# An antibody Fv modelled against a bacterial polymer-forming cytoskeletal protein

## The starting interface

The starting design was an antibody Fv that sat across several loops and adjoining strands of a bacterial polymer-forming cytoskeletal protein, or possibly one domain of it. All structures and effects on binding described here were computed rather than measured.

Target sequence: MPKKTVVGEFEGNKFVLENTWLSGAKLFHGGELVASNSEQFALDKNKAIMSAKVMIGEVERLVEVFAYAIFTVKLQIRIDGKKIAGDKL

Starting design: VH: EVQLVESGGGLVQPGGSLRLSCATSGFTSKVSYTSWVRQPPGKALEWLGFIAKNEKGETTEYSASVKGRFSISRDNSQSILYLQMNTLRAEDSATYYCARRDLEIYNLAYWGQGTSVTVSS VL: DIVMTQSPSSLAVSAGEKVTMSCKSSQSLYDILADINQLAWYQQKPGQSPKLLIYWASTRASGVPDRFTGSGSGTDFTLTINGVQAEDLAVYYCKQSLSAPTFGGGTKLELK

Structure prediction before any mutation:
């Protein structure tokens, strides 16, 4: 499976989600790794595979990554429960 | 060496039921994605459904053509998969394959030899 | 469901000739975030189960000879056999895996 990259932006903050077979999923905020999940394959699209609390401006936000990897790898970034980038699951 | 072997095919009357088995061996991952695919004589391949498992759970999905009539399950050892076929019809006559995804390729790379099902009065 | 349409339904060629066959999908199979097309080609020889030839539209599976080439993107895909050999007698199927998989109707290759 080639590297899949989801890039999102929220209030001027850049998030990069990368997924590869060898390294699993990695979430970056402003170039800094803030969460990772080396487990392979996600079967439950309703549960985050990883999350992090990050400061965006002066507000702490919950950033979550959801995945559904049945037919192909689908990935989505949510901030405070709202999709900001990625696939429709 | 990876291997899938289907069994349990045969002759059945319309309205009847049949359970097919798929014995798997040589796979080392605790993650599996295995599908059932059928092929009526002289016709195209048709995907029927899958069963996928990782350490956190198991899920199944079915094609619209068989949903509600067919179900996919595993035994306790998880080395045998089943296709339970109920309310069989003449159009269900086919060779039935189990096929397993290569985890890196994300495609059905490992296929069994198939088992034949004939639905006839 | 994504409908896969293959053409021609059959063709006959002499050994050594170049063969092309078409596969068209009712929706784009391109995953822009992964930069791949979710399209595979399978070979099924008489009396045998299907064998994966090509995945992601253009990547040959392990052990597949260089004479097999997959190409195309989006909705239009081609399988090419450059210098057909006797062992290539088979039906060739395309399959999408962007969603619940669907196969094309197949192209039967016969040798004269």
């Amino acid at each position: 499976m080639p590297k899949k990259t989801v890039v999102g932006e929220f209030e001027g903050n850049k998030f990069v989600l990368e997924n590869t077979w060898l390294s699993g999923a990695k979430l970056f905020h402003g170039g800094e790794l803030v969460a990772s999940n080396s487990e392979q394959f996600a079967l439950d699209k309703n549960k985050a595979i990883m999350s992090a609390k990050v400061m965006i401006g002066e507000v702490e936000r919950l950033v979550e990554v959801f995945a559904y990897a049945i037919f192909t790898v689908k990935l989505q970034i949510r901030i405070d429960g709202k999709k900001i980038a990625g696939d429709k699951l | 060496e990876v291997q899938l072997v289907e069994s349990g095919g045969g002759l059945v009357q319309p309205g009847g039921s049949l359970r097919l088995s798929c014995a798997t061996s040589g796979f080392t991952s605790k993650v599996s994605y295995t599908s059932w695919v059928r092929q009526p004589p002289g016709k195209a391949l048709e995907w029927l459904g899958f069963i996928a498992k990782n350490e956190k759970g198991e899920t199944t999905e079915y094609s619209a053509s068989v949903k509600g009539r067919f179900s996919i399950s595993r035994d306790n050892s998880q080395s045998i998969l089943y296709l339970q076929m109920n309310t069989l019809r003449a159009e269900d006559s086919a060779t039935y394959y189990c096929a397993r995804r290569d985890l890196e390729i994300y495609n059905l790379a490992y296929w069994g030899q198939g088992t034949s099902v004939t639905v006839s009065s | 469901d994504i409908v896969m349409t293959q053409s021609p339904s059959s063709l006959a060629v002499s050994a050594g000739e170049k063969v092309t066959m078409s596969c068209k999908s009712s929706q784009s199979l391109y995953d822009i975030l992964a930069d791949i097309n979710q399209l595979a080609w399978y070979q099924q020889k008489p009396g045998q189960s299907p064998k994966l030839l090509i995945y992601w539209a253009s990547t040959r599976a392990s052990g597949v000879p260089d004479r097999f080439t997959g190409s195309g993107s989006g909705t239009d895909f081609t399988l090419t056999i450059n210098g057909v050999q006797a062992e290539d007698l088979a039906v060739y199927y395309c399959k999408q895996s962007l969603s619940a998989p669907t196969f094309g109707g197949g192209t039967k290759l016969e040798l004269k």

Numbering is sequential along each chain. Binder residues are labelled VH or VL, and all others belong to the target.

Both chains met the target segment from Ala69 to Val73. VH Trp47, VH Phe50, VL Ala100 and VL Pro101 gathered around target Phe71, while VH Tyr33, VH Arg101, VH Tyr106 and VL Gln38 engaged its neighbours. On one flank, CDR-H1 and CDR-H2 reached target Glu39, Phe41 and Leu43. On the other, CDR-L1 lay along the target's N-terminus, where VL Asp31 formed a salt bridge with Lys4.

## Around the target's Ile70 and Phe71

Editing VL Ala100 to Leu in CDR-L3 lowered predicted affinity. Leucine rested against target Phe71, as alanine had. Elsewhere, VH Tyr33 gained contact with Phe71 and VH Arg101 with Phe41, but VL Gln38 lost its hydrogen bond to Thr72. The extra bulk may have shifted the loop in this setting. The starting design remained the running best.

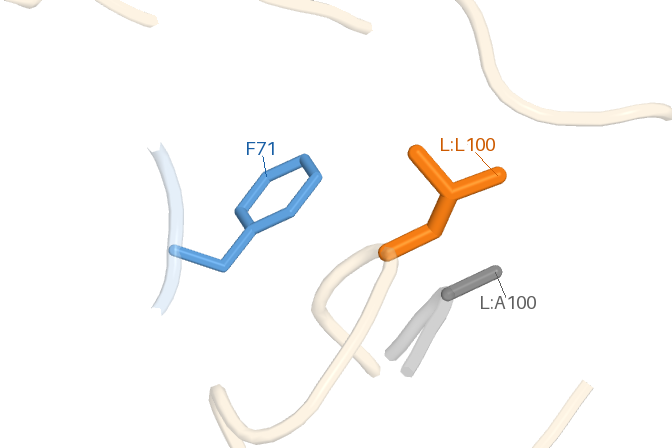
VL Ala100 to Leu beside target Phe71, with the old side chain in gray, the new one in orange and the target in blue. Throughout, dashed lines are the polar contacts of just the one model drawn; the text goes by what most predictions agree on, which may be fewer bonds.

The design with VH Tyr33 to Val in CDR-H1 outperformed the start in silico. Tyrosine had lain against target Phe41, Leu43, Ala69 and Ile70 and hydrogen-bonded to the Ala69 backbone, whereas valine only grazed Ile70. However, VH Arg101 now met Phe41, VH Tyr106 reached Ile70, and VL Leu98 formed a backbone hydrogen bond with Lys74. Removing the ring plausibly let the surrounding loops settle closer, outweighing its lost contacts. This design became the running best.

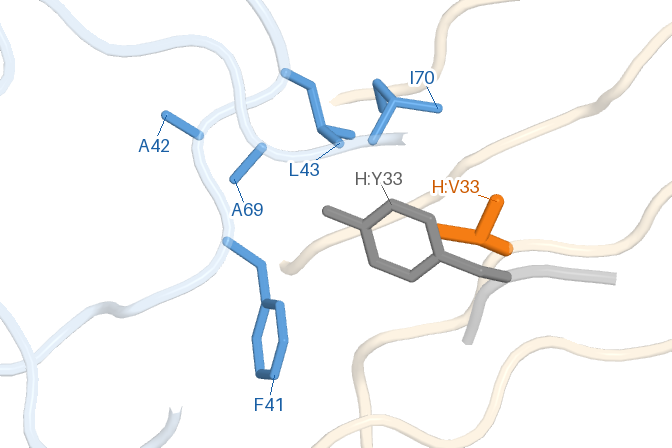
VH Tyr33 to Val, with target Phe41, Leu43, Ala69 and Ile70.

With VH Tyr106 to Arg in CDR-H3, the modelled interface deteriorated sharply. Tyrosine had covered target Trp21, Phe41 and the whole stretch from Ala69 to Val73. Arginine retained packing only with Trp21 and Phe71, although it hydrogen-bonded to the backbones of Gln40 and Ile70. VH Val33 and VL Ser97 gained contact with Phe71, but VH Trp47 parted from it, VH Alа52 left Leu43, and VH Arg101 lost its bond to Ala69. A flexible, charged chain was apparently a poor substitute for a ring on this largely nonpolar surface, and the edit was dropped.

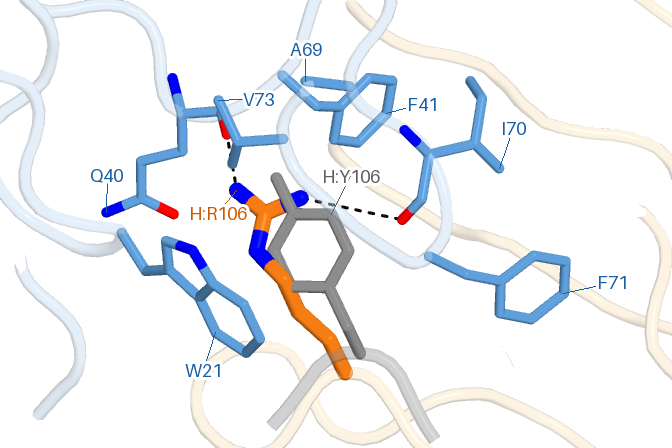
VH Tyr106 to Arg, with target Trp21, Gln40, Phe41, Ala69, Ile70, Phe71 and Val73.

VL Ala100 to Leu, repeated on the design carrying VH Val33, left predicted affinity about the same. Alanine had touched target Phe71, but leucine found no lasting partner. VH Val33 picked up Phe71, and VH Tyr106 bonded to the Gln40 backbone. The earlier cost of this edit therefore seemed to depend on its surroundings. It was not kept.

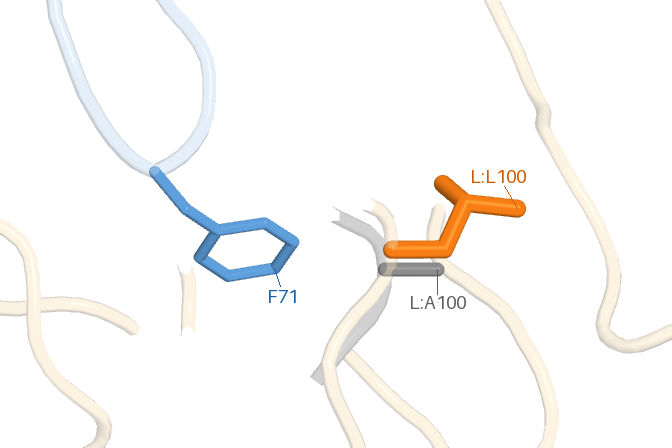
VL Ala100 to Leu, with target Phe71.

A design carrying VH Phe50 to Trp in CDR-H2 underperformed the running best in silico. Both rings lay against target Ile70 and Phe71, and VH Tyr106 gained a hydrogen bond to the Gln40 backbone, so the contacts did not explain the decline. The larger indole may simply have fitted less well. Phenylalanine stayed.

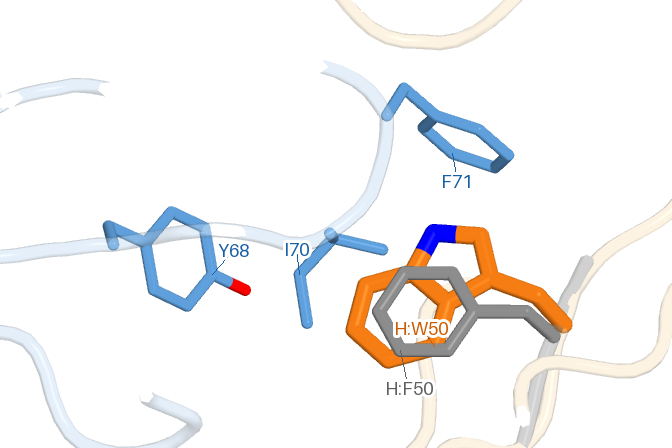
VH Phe50 to Trp, with target Tyr68, Ile70 and Phe71.

## CDR-H2 at the target's Glu39

VH Lys56 to Tyr made little difference to the modelled interface. Lysine's salt bridge with target Glu39 gave way to a hydrogen bond and packing with the same residue. The exchange appeared roughly even, suggesting that a positive charge was not essential here, and the running best stood.

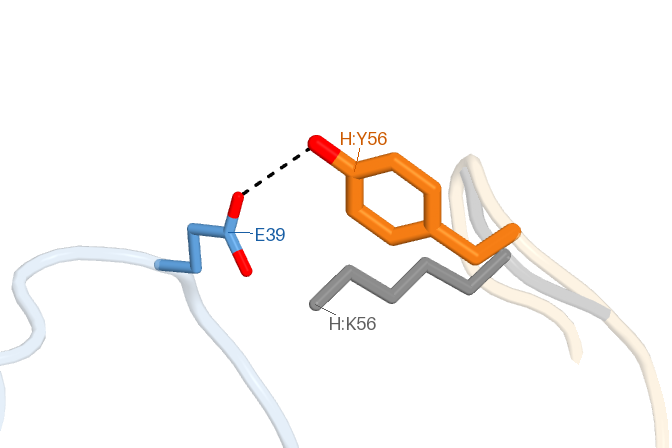
VH Lys56 to Tyr, with target Glu39.

## CDR-L1 at the target's Thr72 and N-terminus

After VL Gln38 to Tyr, the modelled interface improved. Glutamine had both touched and hydrogen-bonded to target Thr72, and tyrosine kept the contact without the bond. VH Val33 and VL Ser97 also closed in on Phe71. A rigid ring may have supported the target loop better than a flexible amide did. The edit joined VH Val33 in the running best.

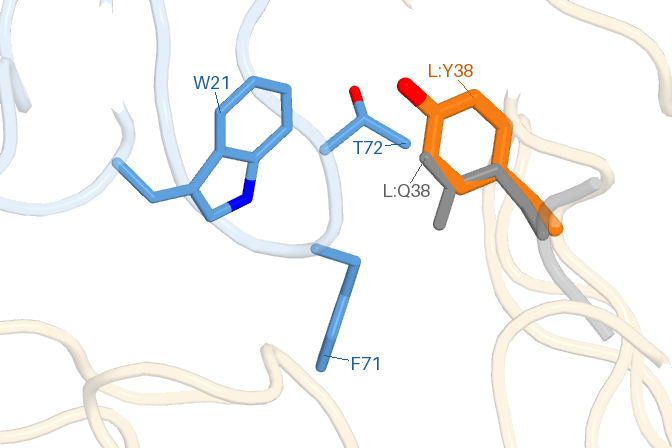
VL Gln38 to Tyr, with target Trp21, Phe71 and Thr72.

With VL Leu33 to Asn, predicted affinity was higher. Asparagine preserved leucine's contact with target Lys4 and the backbone-to-backbone hydrogen bond with Thr5, and it also nestled against Thr5. A small polar side chain probably suited this polar strand better than a hydrophobic one. The edit was carried forward, even though VH Val33 and VL Ser97 drew back from Phe71.

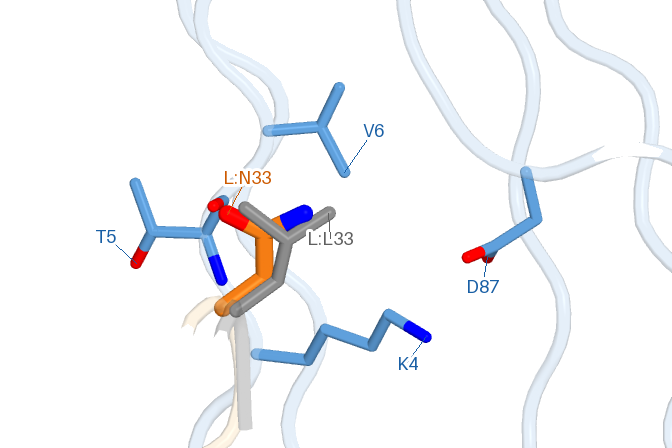
VL Leu33 to Asn, with target Lys4, Thr5, Val6 and Asp87.

## CDR-L3 and CDR-H3 at the central loop

The design with VL Ser97 to Asp in CDR-L3 roughly matched the running best in silico. Serine had only brushed target Phe71 and Thr72. Aspartate made fuller contact with Phe71, as did VH Val33, but a carboxylate probably gained little from a nonpolar ring. Serine was retained.

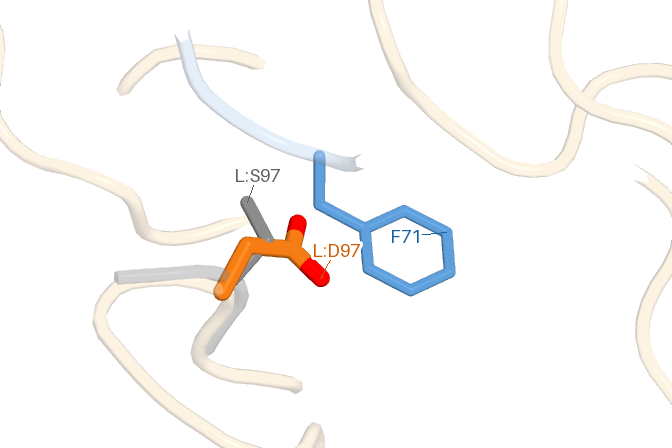
VL Ser97 to Asp, with target Phe71.

Editing VH Arg101 to Ala in CDR-H3 caused the modelled interface to deteriorate. Arginine had donated hydrogen bonds to the backbone of target Ala69 and Ile70, while alanine made no persistent contact. New contacts of VH Val33 with Ile70, VH Lys56 with Glu39 and VH Tyr106 with the Gln40 backbone did not compensate. Arginine likely helped anchor the loop, and it stayed in place.

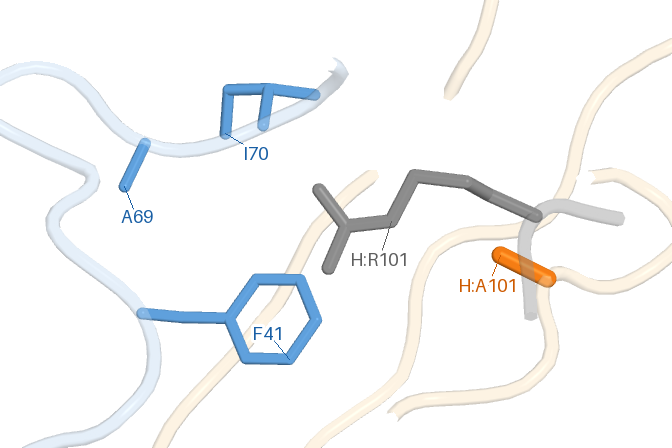
VH Arg101 to Ala, with target Phe41, Ala69 and Ile70.

For VL Ser99 to Thr in CDR-L3, predicted affinity was essentially unchanged. Serine had scarcely reached target Phe71, and threonine had no consistent contact. VH Val33 and VL Ser97 again met Phe71 without evident benefit. The position appeared peripheral, and the edit was set aside.

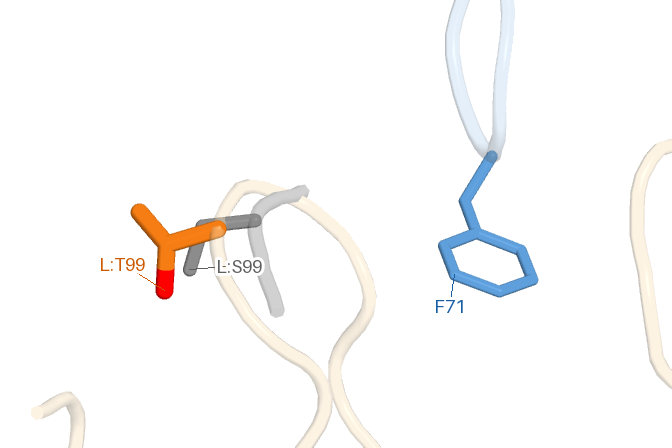
VL Ser99 to Thr, with target Phe71.

## VH at the target's Leu43 and Leu22

VH Gly57 to Lys in CDR-H2 performed about as well as the running best in silico. Glycine had skimmed target Leu43, whereas lysine lay along Leu43 and Asp44 without forming a salt bridge. The cost of ordering a long side chain may have offset the added contact. Glycine was kept.

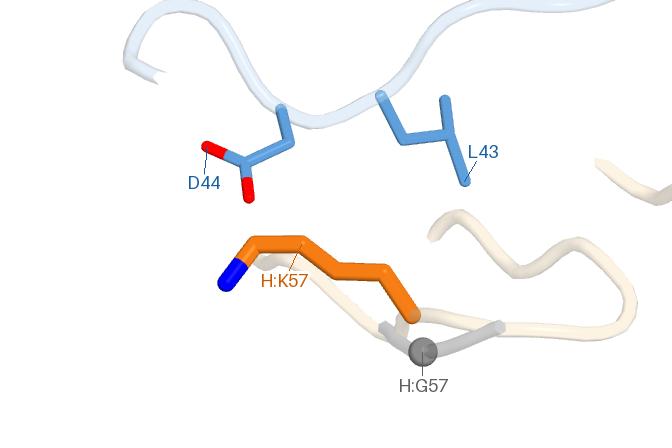
VH Gly57 to Lys, with target Leu43 and Asp44.

With VH Ala52 to Trp in CDR-H2, predicted affinity was lower. Alanine had touched only target Leu43, while tryptophan also reached Phe41, Ala69 and Ile70. VH Tyr106 gained a bond to the Ala69 backbone, and VL Ala100 met Phe71. However, VH Asn54 lost both its hydrogen bond to the Phe41 backbone and its contact with Leu43, and VH Glu61 no longer leaned on Tyr68. The indole contacted the same residues that VH Tyr33 once had, suggesting that bulk at this patch displaced useful neighbours. The edit was discarded.

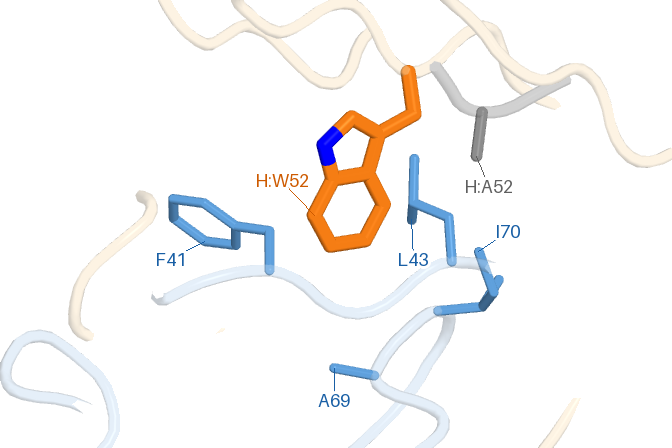
VH Ala52 to Trp, with target Phe41, Leu43, Ala69 and Ile70.

After VH Glu104 to Gln in CDR-H3, the modelled interface held level. Glutamine kept the contact with target Leu22 but lost that with Met1, and VL Ala100 gained Phe71. The negative charge seemed to matter little, and the edit was not adopted.

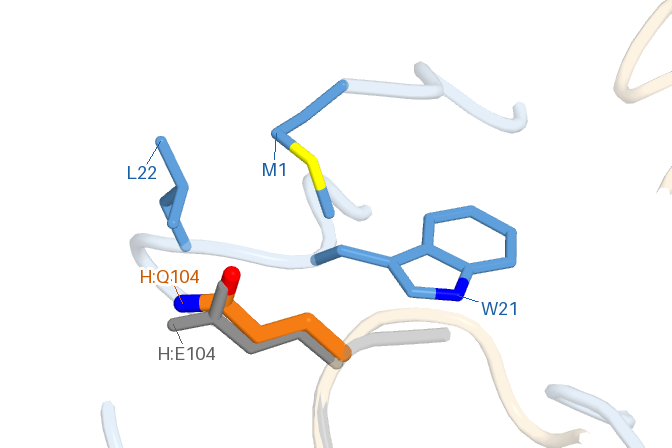
VH Glu104 to Gln, with target Met1, Trp21 and Leu22.

VH Lys53 to Ser in CDR-H2 had no appreciable effect on predicted affinity. Both residues made only glancing contact with target Leu43, consistent with a position that contributed little. The running best was unchanged.

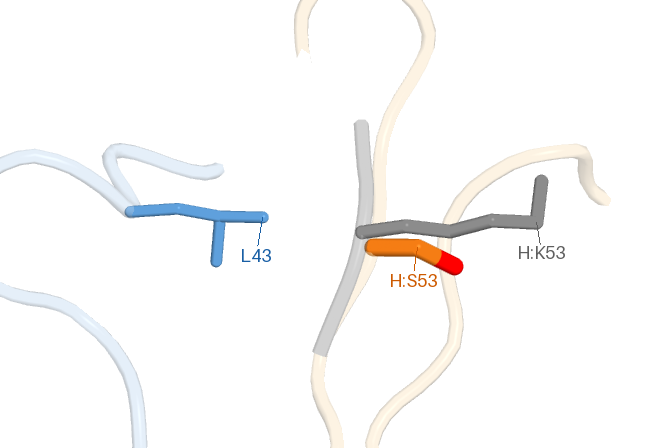
VH Lys53 to Ser, with target Leu43.

## The whole interface

The best design overall combined VH Tyr33 to Val, VL Gln38 to Tyr and VL Leu33 to Asn. It outperformed the start in silico by a wide margin, and its interface was predicted with confidence.

Final design: VH: EVQLVESGGGLVQPGGSLRLSCATSGFTSKVSVTSWVRQPPGKALEWLGFIAKNEKGETTEYSASVKGRFSISRDNSQSILYLQMNTLRAEDSATYYCARRDLEIYNLAYWGQGTSVTVSS VL: DIVMTQSPSSLAVSAGEKVTMSCKSSQSLYDINADINYLAWYQQKPGQSPKLLIYWASTRASGVPDRFTGSGSGTDFTLTINGVQAEDLAVYYCKQSLSAPTFGGGTKLELK

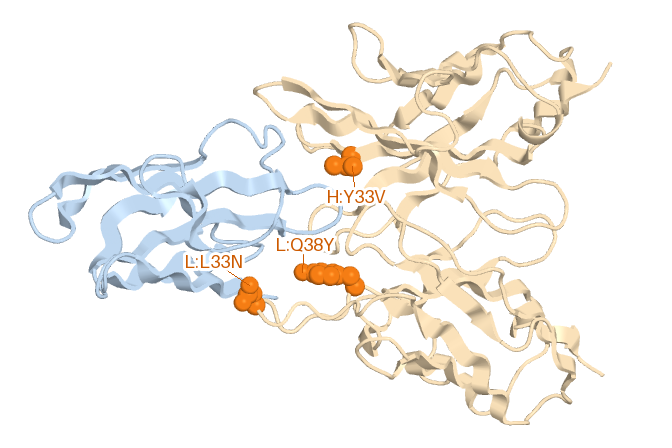
The final complex, with the target in pale blue, the binder in pale orange and the side chains that differ from the start as orange spheres.

## What the target favored

The predictions favored a binder that enclosed the target's Ala69 to Val73 segment with aromatic side chains while hydrogen-bonding to its backbone. VH Tyr106 supplied broad packing, VH Phe50 covered Ile70 and Phe71, VL Tyr38 supported Thr72, and VH Arg101 served as the long hydrogen-bond donor. VH Trp47 and VL Pro101 also lined Phe71, although neither was varied.

Facing target Leu43 and Ile70, the models preferred the small side chains of VH Val33 and VH Ala52. Along the N-terminal strand they preferred polar VL Asn33, with its backbone pairing to Thr5 intact. The edits tried at VH positions 53, 56, 57 and 104 and VL positions 97 and 99 were tolerated without benefit.

The predictions argued against large aromatics at VH positions 33 and 52, tryptophan at VH position 50, arginine in place of VH Tyr106, and truncation of VH Arg101. Leucine at VL position 100 was neutral at best. A side chain's own contacts were an unreliable guide to predicted affinity, which also appeared to depend on leaving its neighbours room to reach the target.